# Binding a Basic, Aromatic Surface on a DUF3263 Protein

A surface that mixes tryptophans with arginines and lysines asks two things of a partner. Its indole rings need nonpolar cover, while its positive charges need either water or acidic groups nearby. The target here, a DUF3263 domain-containing protein from Actinomycetes, presents such a surface to a helical minibinder of 94 residues.

Target sequence: MTASPADSSGRPVAPSTGALGERGTHLLDFERAWWKYAGSKDEGIREQFGMSTTRYYQALNALLDDPAAMAYDALLVKRLRRERDRRQRERSARRLQGR

Starting binder: SEEKKKILKFLDDLEKGISGEEETFEDILELDDEDKKKEAKILLKEVEEFKKFLLKARKIVKENSDDEEIKKQFKKIAKMYDKLYDELKKVLNQ

The predicted pose of the binder on its target:
Amino acid sequence: MTASPADSSGRPVAPSTGALGERGTHLLDFERAWWKYAGSKDEGIREQFGMSTTRYYQALNALLDDPAAMAYDALLVKRLRRERDRRQRERSARRLQGR
Amino acid sequence: SEEKKKILKFLDDLEKGISGEEETFEDILELDDEDKKKEAKILLKEVEEFKKFLLKARKIVKENSDDEEIKKQFKKIAKMYDKLYDELKKVLNQ
């Protein structure tokens, strides 16, 4: 038996879809170059995923902590984690300023 | 106007797009030389695709030539693109 991760058919599956699933790879591919898919990001999110922006970022943010995401595209995931951290810092800063 | 707000949103989204590619380029510069060139080639393909959208934005700016805010934002995005493209070509030609 080959050591490749395979689906139930025994055929090799591209590493990008095995551990992440099709939704996970789609999320990361969209983030890599979302400007290709829609005129605006919010519009593209609705068209590509059928989600509200809020639900989209909940799914994306959870995915970024999955080791399979890092295995799929490390540079993208590093960038997206920085973007998530910046958003969290901005939210925290607004609360501290509002006292 | 409502049309101007849509144009500025489109330009803002393009600015965010190219800014993300700039961050990826900064990560690429930390790689060993062989991996650096490999990843720079991949990023250059994305930057070349971005140019198609920059050209669409230029058409919008031309149609709104009296609007200084639209022109200023487009000029910023175009400078970001030119810088990133030149830096990528520099990495790939060394």

All structures and binding effects here come from computed models of the complex, not from measurement.

At the start, the binder's first helix lays Asp13 and Lys16 against target Trp34, while Glu23 and Asp27 pair with target arginines. Its second helix gathers Glu49, Phe50 and Phe53 around target Trp35. Each mutant is made from, and compared with, the best design so far, called the incumbent. All mutations are in the binder.

## Isoleucine in place of Phe10

This first-helix mutation leaves predicted stability about the same. The phenylalanine only grazes target Gly39, and isoleucine finds no lasting contact, so little is at stake. Phe10 stays.

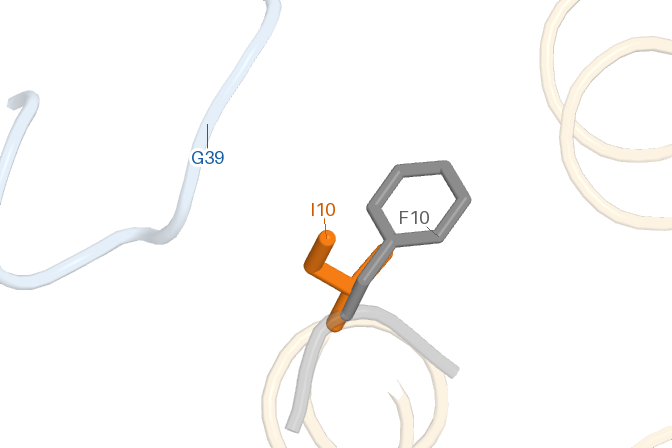
Isoleucine in place of Phe10 near target Gly39, with the old side chain gray, the new one orange and the target blue. Dashes in these pictures mark polar contacts in a single prediction; a bond that most other predictions lack is treated as absent in the text.

## Valine in place of Gly17

Valine is predicted to stabilize the complex. Glycine, on the first helix, scarcely reaches target Trp34 and Trp35, whereas valine rests against the latter. Covering the indole with a compact nonpolar group probably outweighs the loss of a hydrogen bond from the binder's Gly20 backbone to target Arg79. This mutant becomes the incumbent.

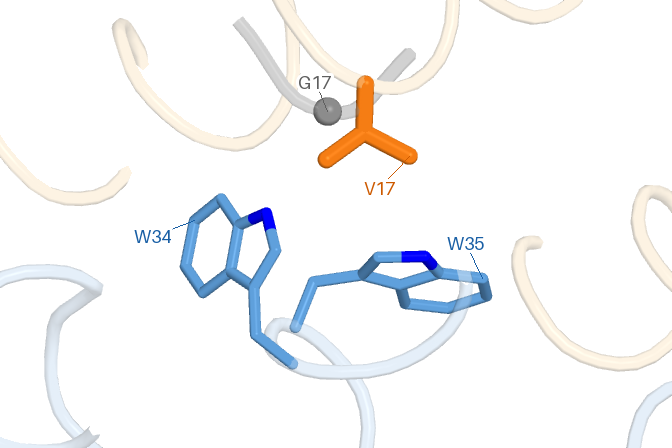
Valine in place of Gly17, beside target Trp34 and Trp35.

## Glutamate in place of Asp13

Lengthening this acid brings a predicted gain. In the incumbent, aspartate contacts only target Trp34. Glutamate keeps that contact, adds target Ser40 and restores a hydrogen bond to the backbone of target Lys41 that the starting design had. The extra methylene seems to put the target's loop within easier reach. Glu13 is carried forward.

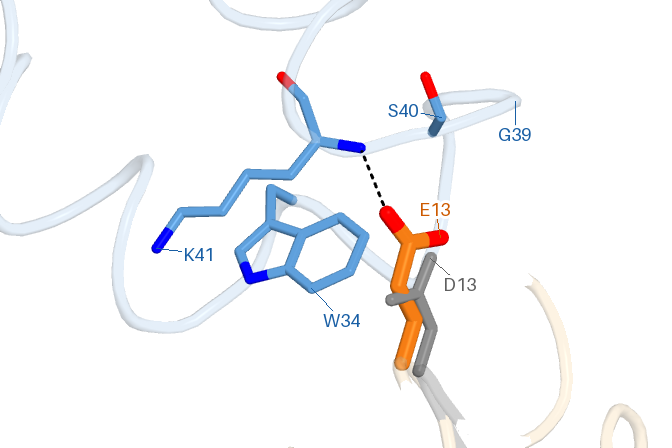
Glutamate in place of Asp13, with target Trp34, Gly39, Ser40 and Lys41.

## Tryptophan in place of Glu13 and tyrosine in place of Glu23

Together, these mutations are predicted to destabilize the complex severely. They remove both the acid that holds the target's loop and the acid that bridges target Arg82 and Arg86. The mutant cannot be placed reliably, so its contacts are unknown and neither mutation can be singled out. Both glutamates stay.

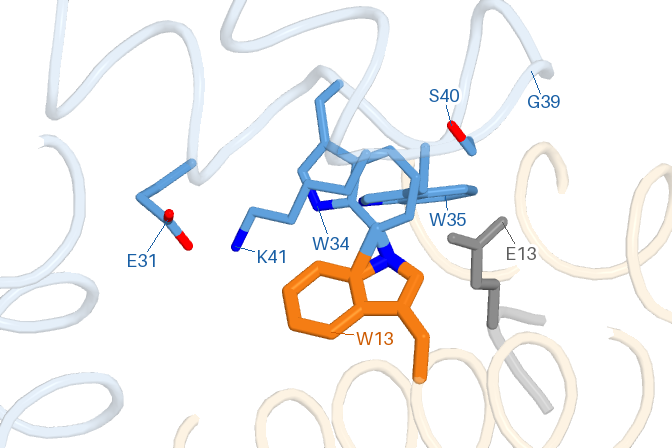
Tryptophan in place of Glu13, with target Trp34, Trp35, Ser40 and Lys41 among the residues shown.

## Histidine in place of Glu13

Histidine gives a large predicted loss and is dropped. It keeps none of glutamate's contacts with target Trp34, Ser40 and Lys41. The binder also shifts, its Glu49 leaving target Trp35 as its Asp27 meets target Leu75. A largely neutral ring apparently cannot replace a flexible carboxylate at the loop.

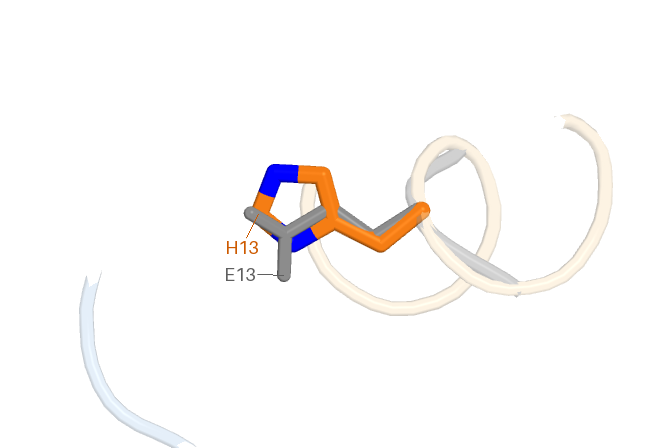
Histidine in place of Glu13, with the old binder superimposed on the new pose and no target residue near enough to draw.

## Tyrosine in place of Gly20

This mutation is predicted to destabilize the complex. Tyrosine leans on target Arg79, which glycine only brushes, but the binder's Glu13 loses its hydrogen bond to target Lys41. Added bulk may disturb the seating of the first helix, buying one contact at the cost of another two turns away. Gly20 stays.

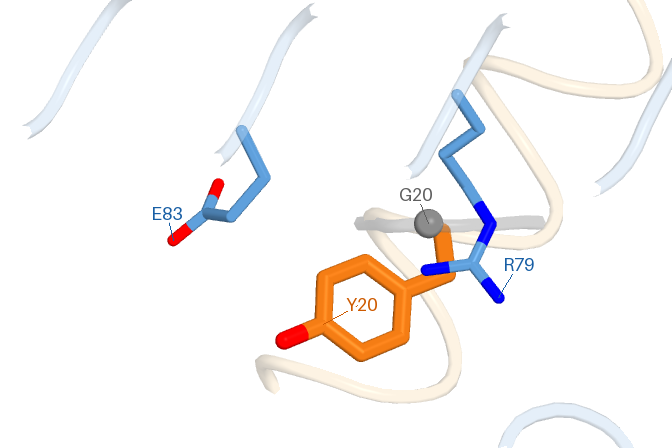
Tyrosine in place of Gly20, near target Arg79 and Glu83.

## Aspartate in place of Phe50

The predicted loss from this second-helix mutation is large. Phenylalanine lies against target Trp35, and with aspartate the model settles on no trustworthy arrangement. A short, strongly hydrated acid is probably poor cover for an indole. The incumbent stands.

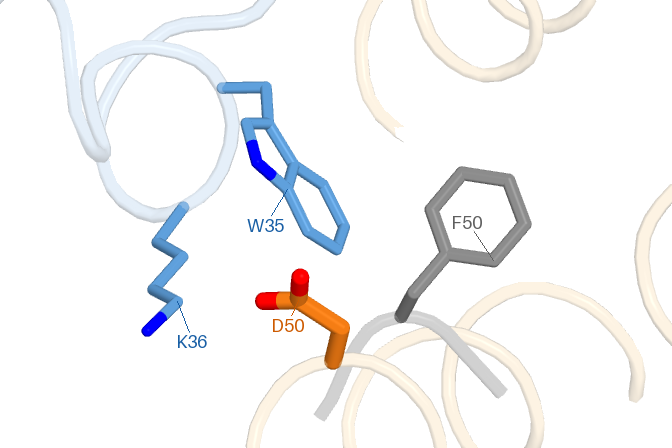
Aspartate in place of Phe50, beside target Trp35 and Lys36.

## Isoleucine in place of Gly20 and glutamine in place of Glu23

This pair is predicted to destabilize the complex greatly, and it leaves the binding geometry uncertain. Isoleucine adds bulk near target Arg79, while glutamine removes the charge that pairs with target Arg82 and Arg86. Either or both could be responsible, and neither is kept.

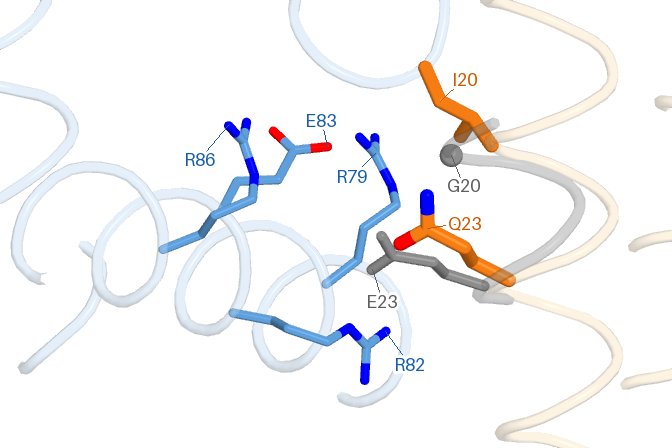
Isoleucine in place of Gly20 and glutamine in place of Glu23, with target Arg79, Arg82, Glu83 and Arg86.

## Alanine in place of Leu43 and glutamate in place of Phe53

The double mutant is predicted to be about as stable as the incumbent, which remains. Neither residue at position 43 steadily engages the target. Glu53 keeps phenylalanine's contact with target Trp35 but not with target Lys36, and the binder's Gly20 regains its backbone hydrogen bond to target Arg79. An aromatic ring thus appears dispensable at position 53.

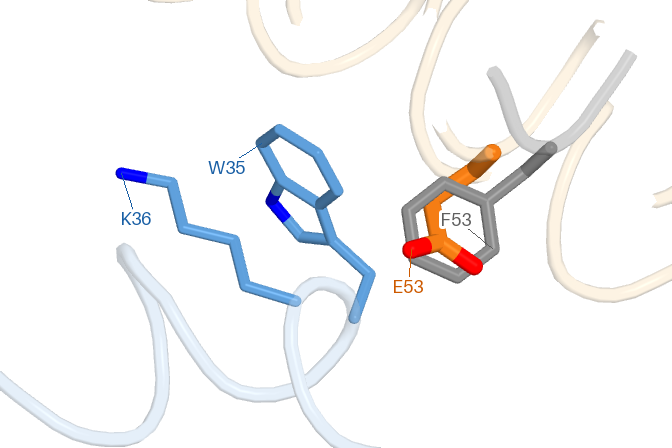
Glutamate in place of Phe53, beside target Trp35 and Lys36.

## Valine in place of Phe50

Valine here produces a predicted loss. It still meets target Trp35, but the binder's Val17 loses a contact it has in the incumbent with target Trp34. Nonpolar character alone seems insufficient, and the larger ring may help position both target tryptophans against the binder. Phe50 is retained.

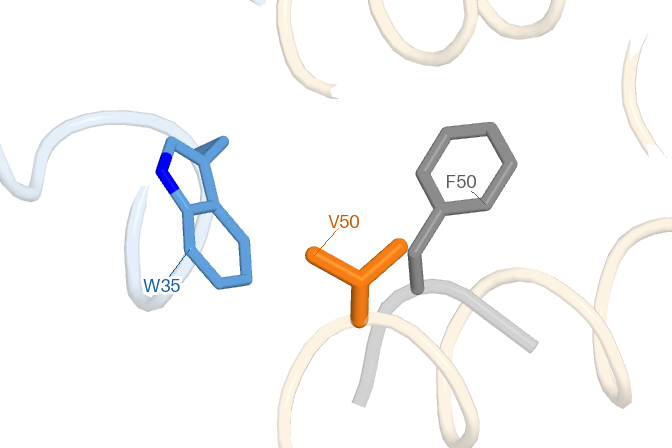
Valine in place of Phe50, next to target Trp35.

## Lysine in place of Phe10 and isoleucine in place of Leu88

Predicted stability is essentially unchanged by these mutations. Lysine donates a hydrogen bond to the backbone of target Gly39, where phenylalanine has no persistent contact, and position 88 on the third helix stays out of the interface. The new bond may do little more than replace one with water. Neither mutation is adopted.

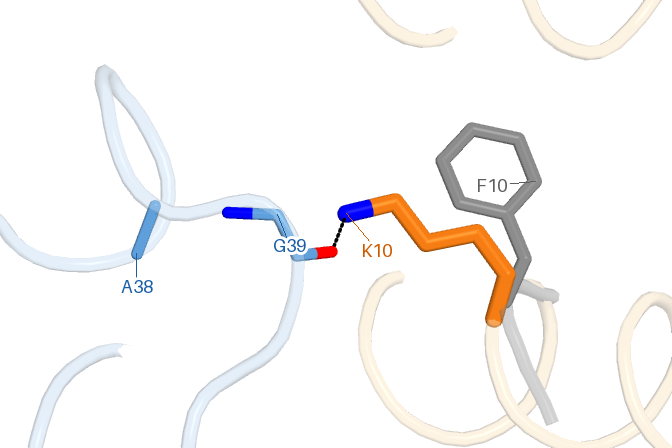
Lysine in place of Phe10, near target Ala38 and Gly39.

## Leucine in place of Thr24

Leucine is predicted to destabilize the complex sharply. Both side chains sit against target Leu75 from the first helix, so the contacts do not explain the result. Threonine's smaller size or its hydroxyl may matter, and it stays.

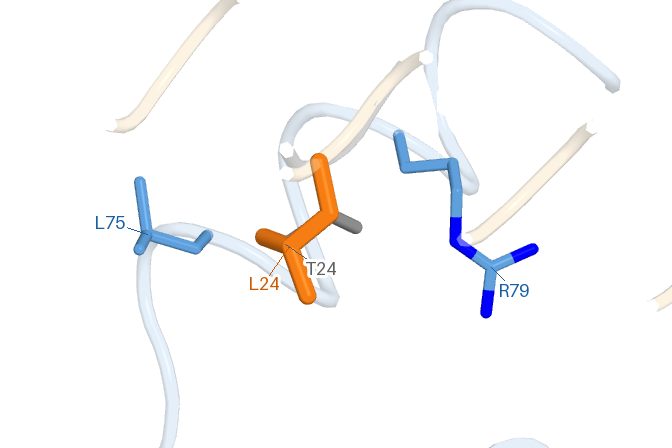
Leucine in place of Thr24, with target Leu75 and Arg79.

## Lysine in place of Gly20

This mutant shows a large predicted loss and is set aside. Lysine makes fuller contact with target Arg79 than glycine does, but brings a positive charge close to that residue and to target Lys41. The binder's Glu13 releases the target's loop, and its Thr24 leaves target Leu75. Repulsion plausibly compounds the crowding suspected with tyrosine.

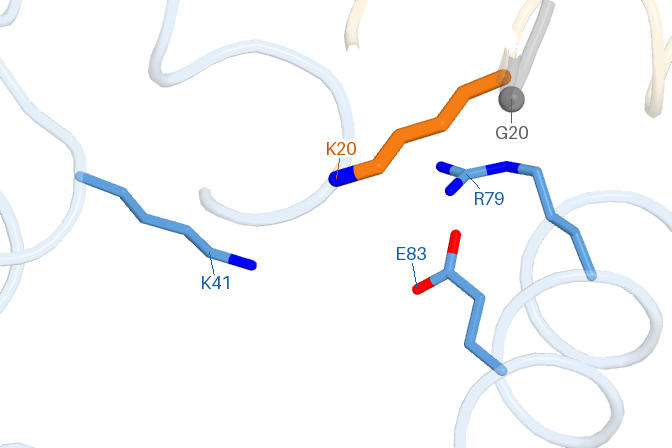
Lysine in place of Gly20, with target Lys41, Arg79 and Glu83.

## Phenylalanine in place of Val17

The larger side chain is predicted to destabilize the complex. Valine touches both target tryptophans, but phenylalanine keeps only Trp35. The binder's Phe53 also loses target Lys36, and its Glu13 approaches the like charge of target Asp42. New salt bridges, from binder Glu21 and Glu49 to target Arg79 and Lys36 respectively, do not compensate. The ring is probably too big for this space, and Val17 stays.

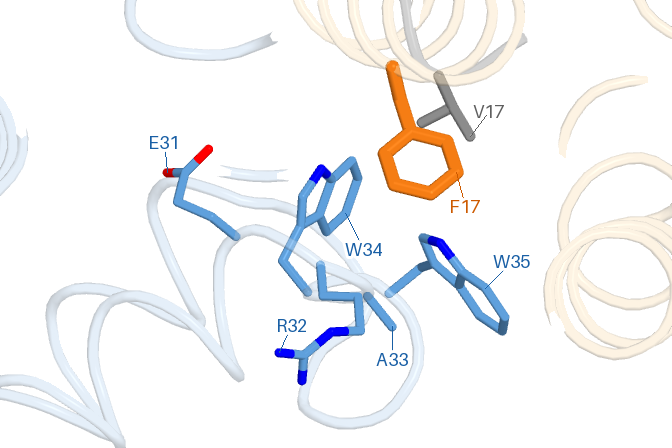
Phenylalanine in place of Val17, alongside target residues Glu31 through Trp35.

## Tryptophan in place of Glu46 and glutamate in place of Phe53

These second-helix mutations together yield a predicted gain. Position 46 trades a salt bridge with target Lys36 for broad contact with target Arg32, Ala33, Trp35 and Lys36. Glu53 touches target Trp35 but gives up Lys36. Elsewhere, the binder's Gly20 backbone bonds to target Arg79, and its Glu21 pairs with target Arg32 and Arg79.

An indole suits both an aromatic neighbor and the aliphatic stems of basic residues. Since Glu53 was earlier part of a neutral pair, Trp46 is the likelier contributor, though no mutant isolates it. Both enter the new incumbent.

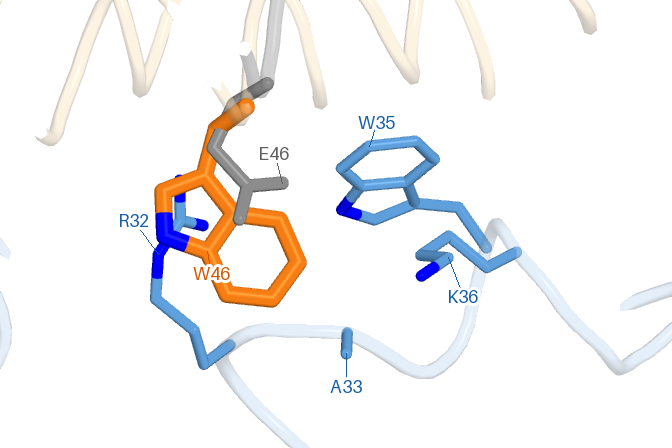
Tryptophan in place of Glu46, with target Arg32, Ala33, Trp35 and Lys36.

## Isoleucine in place of Gly20

On its own, isoleucine causes a large predicted loss. The incumbent's glycine offers its backbone to target Arg79, whereas the mutant has no dependable placement. A branched side chain probably obstructs that close approach even with binder Glu23 intact. Glycine is kept.

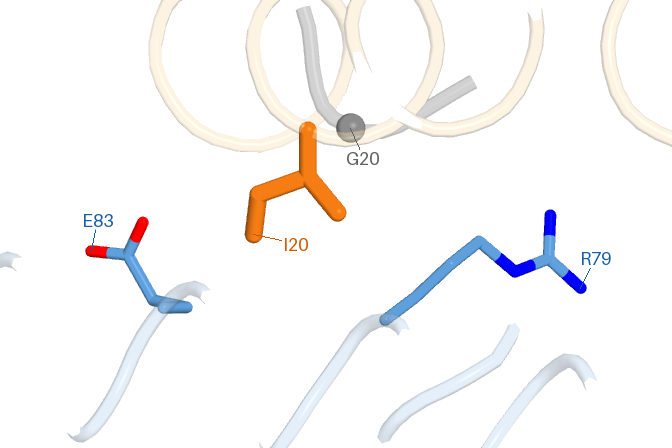
Isoleucine in place of Gly20, near target Arg79 and Glu83.

## Valine in place of Glu39

This second-helix mutation is predicted to destabilize the complex strongly. Glutamate lies against target Leu75, which the shorter valine hardly reaches. Although the binder's Asp27 picks up that leucine, its Glu23 no longer rests on target Arg79, and its Trp46 loses target Ala33 and Lys36. Reach may count for more here than hydrophobicity. Glu39 stays.

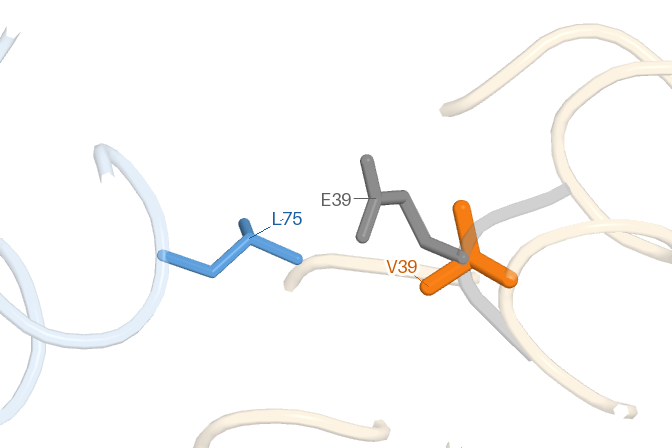
Valine in place of Glu39, beside target Leu75.

## The resulting design

The best design overall has glutamate in place of Asp13, valine in place of Gly17, tryptophan in place of Glu46 and glutamate in place of Phe53. Its complex is predicted to be far more stable than the starting one, and its interface is modelled with confidence.

Final binder: SEEKKKILKFLDELEKVISGEEETFEDILELDDEDKKKEAKILLKWVEEFKKELLKARKIVKENSDDEEIKKQFKKIAKMYDKLYDELKKVLNQ

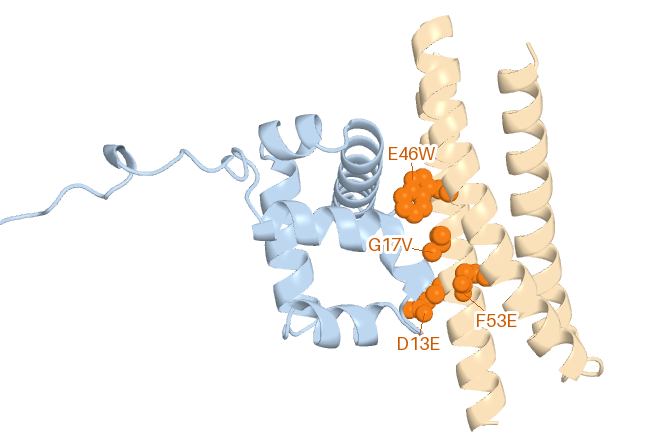
The whole final complex, with the target pale blue, the binder pale orange and the side chains that differ from the start as orange spheres.

## What this target asks of a binder

Around target Trp34 and Trp35, the predictions favor nonpolar side chains sized to their spaces: a compact valine at binder position 17, a phenylalanine at 50, and a tryptophan at 46, tested only alongside glutamate at 53. At the adjoining target loop they favor glutamate at binder position 13, long enough to reach the backbone.

Along the target's arginine-rich helix, the favored design places acids at binder positions 21, 23 and 27, with glycine at 20 allowing a close backbone approach. Binder Thr24, Ile28 and Glu39 meet target Leu75. Binder positions 10, 43 and 88 appear to matter little for the substitutions tried.

The predictions argue against bulk or positive charge at binder position 20, rings at 13 or 17, a small or acidic residue at 50, and exchanging Thr24 or Glu39 for a nonpolar residue merely because it faces a leucine.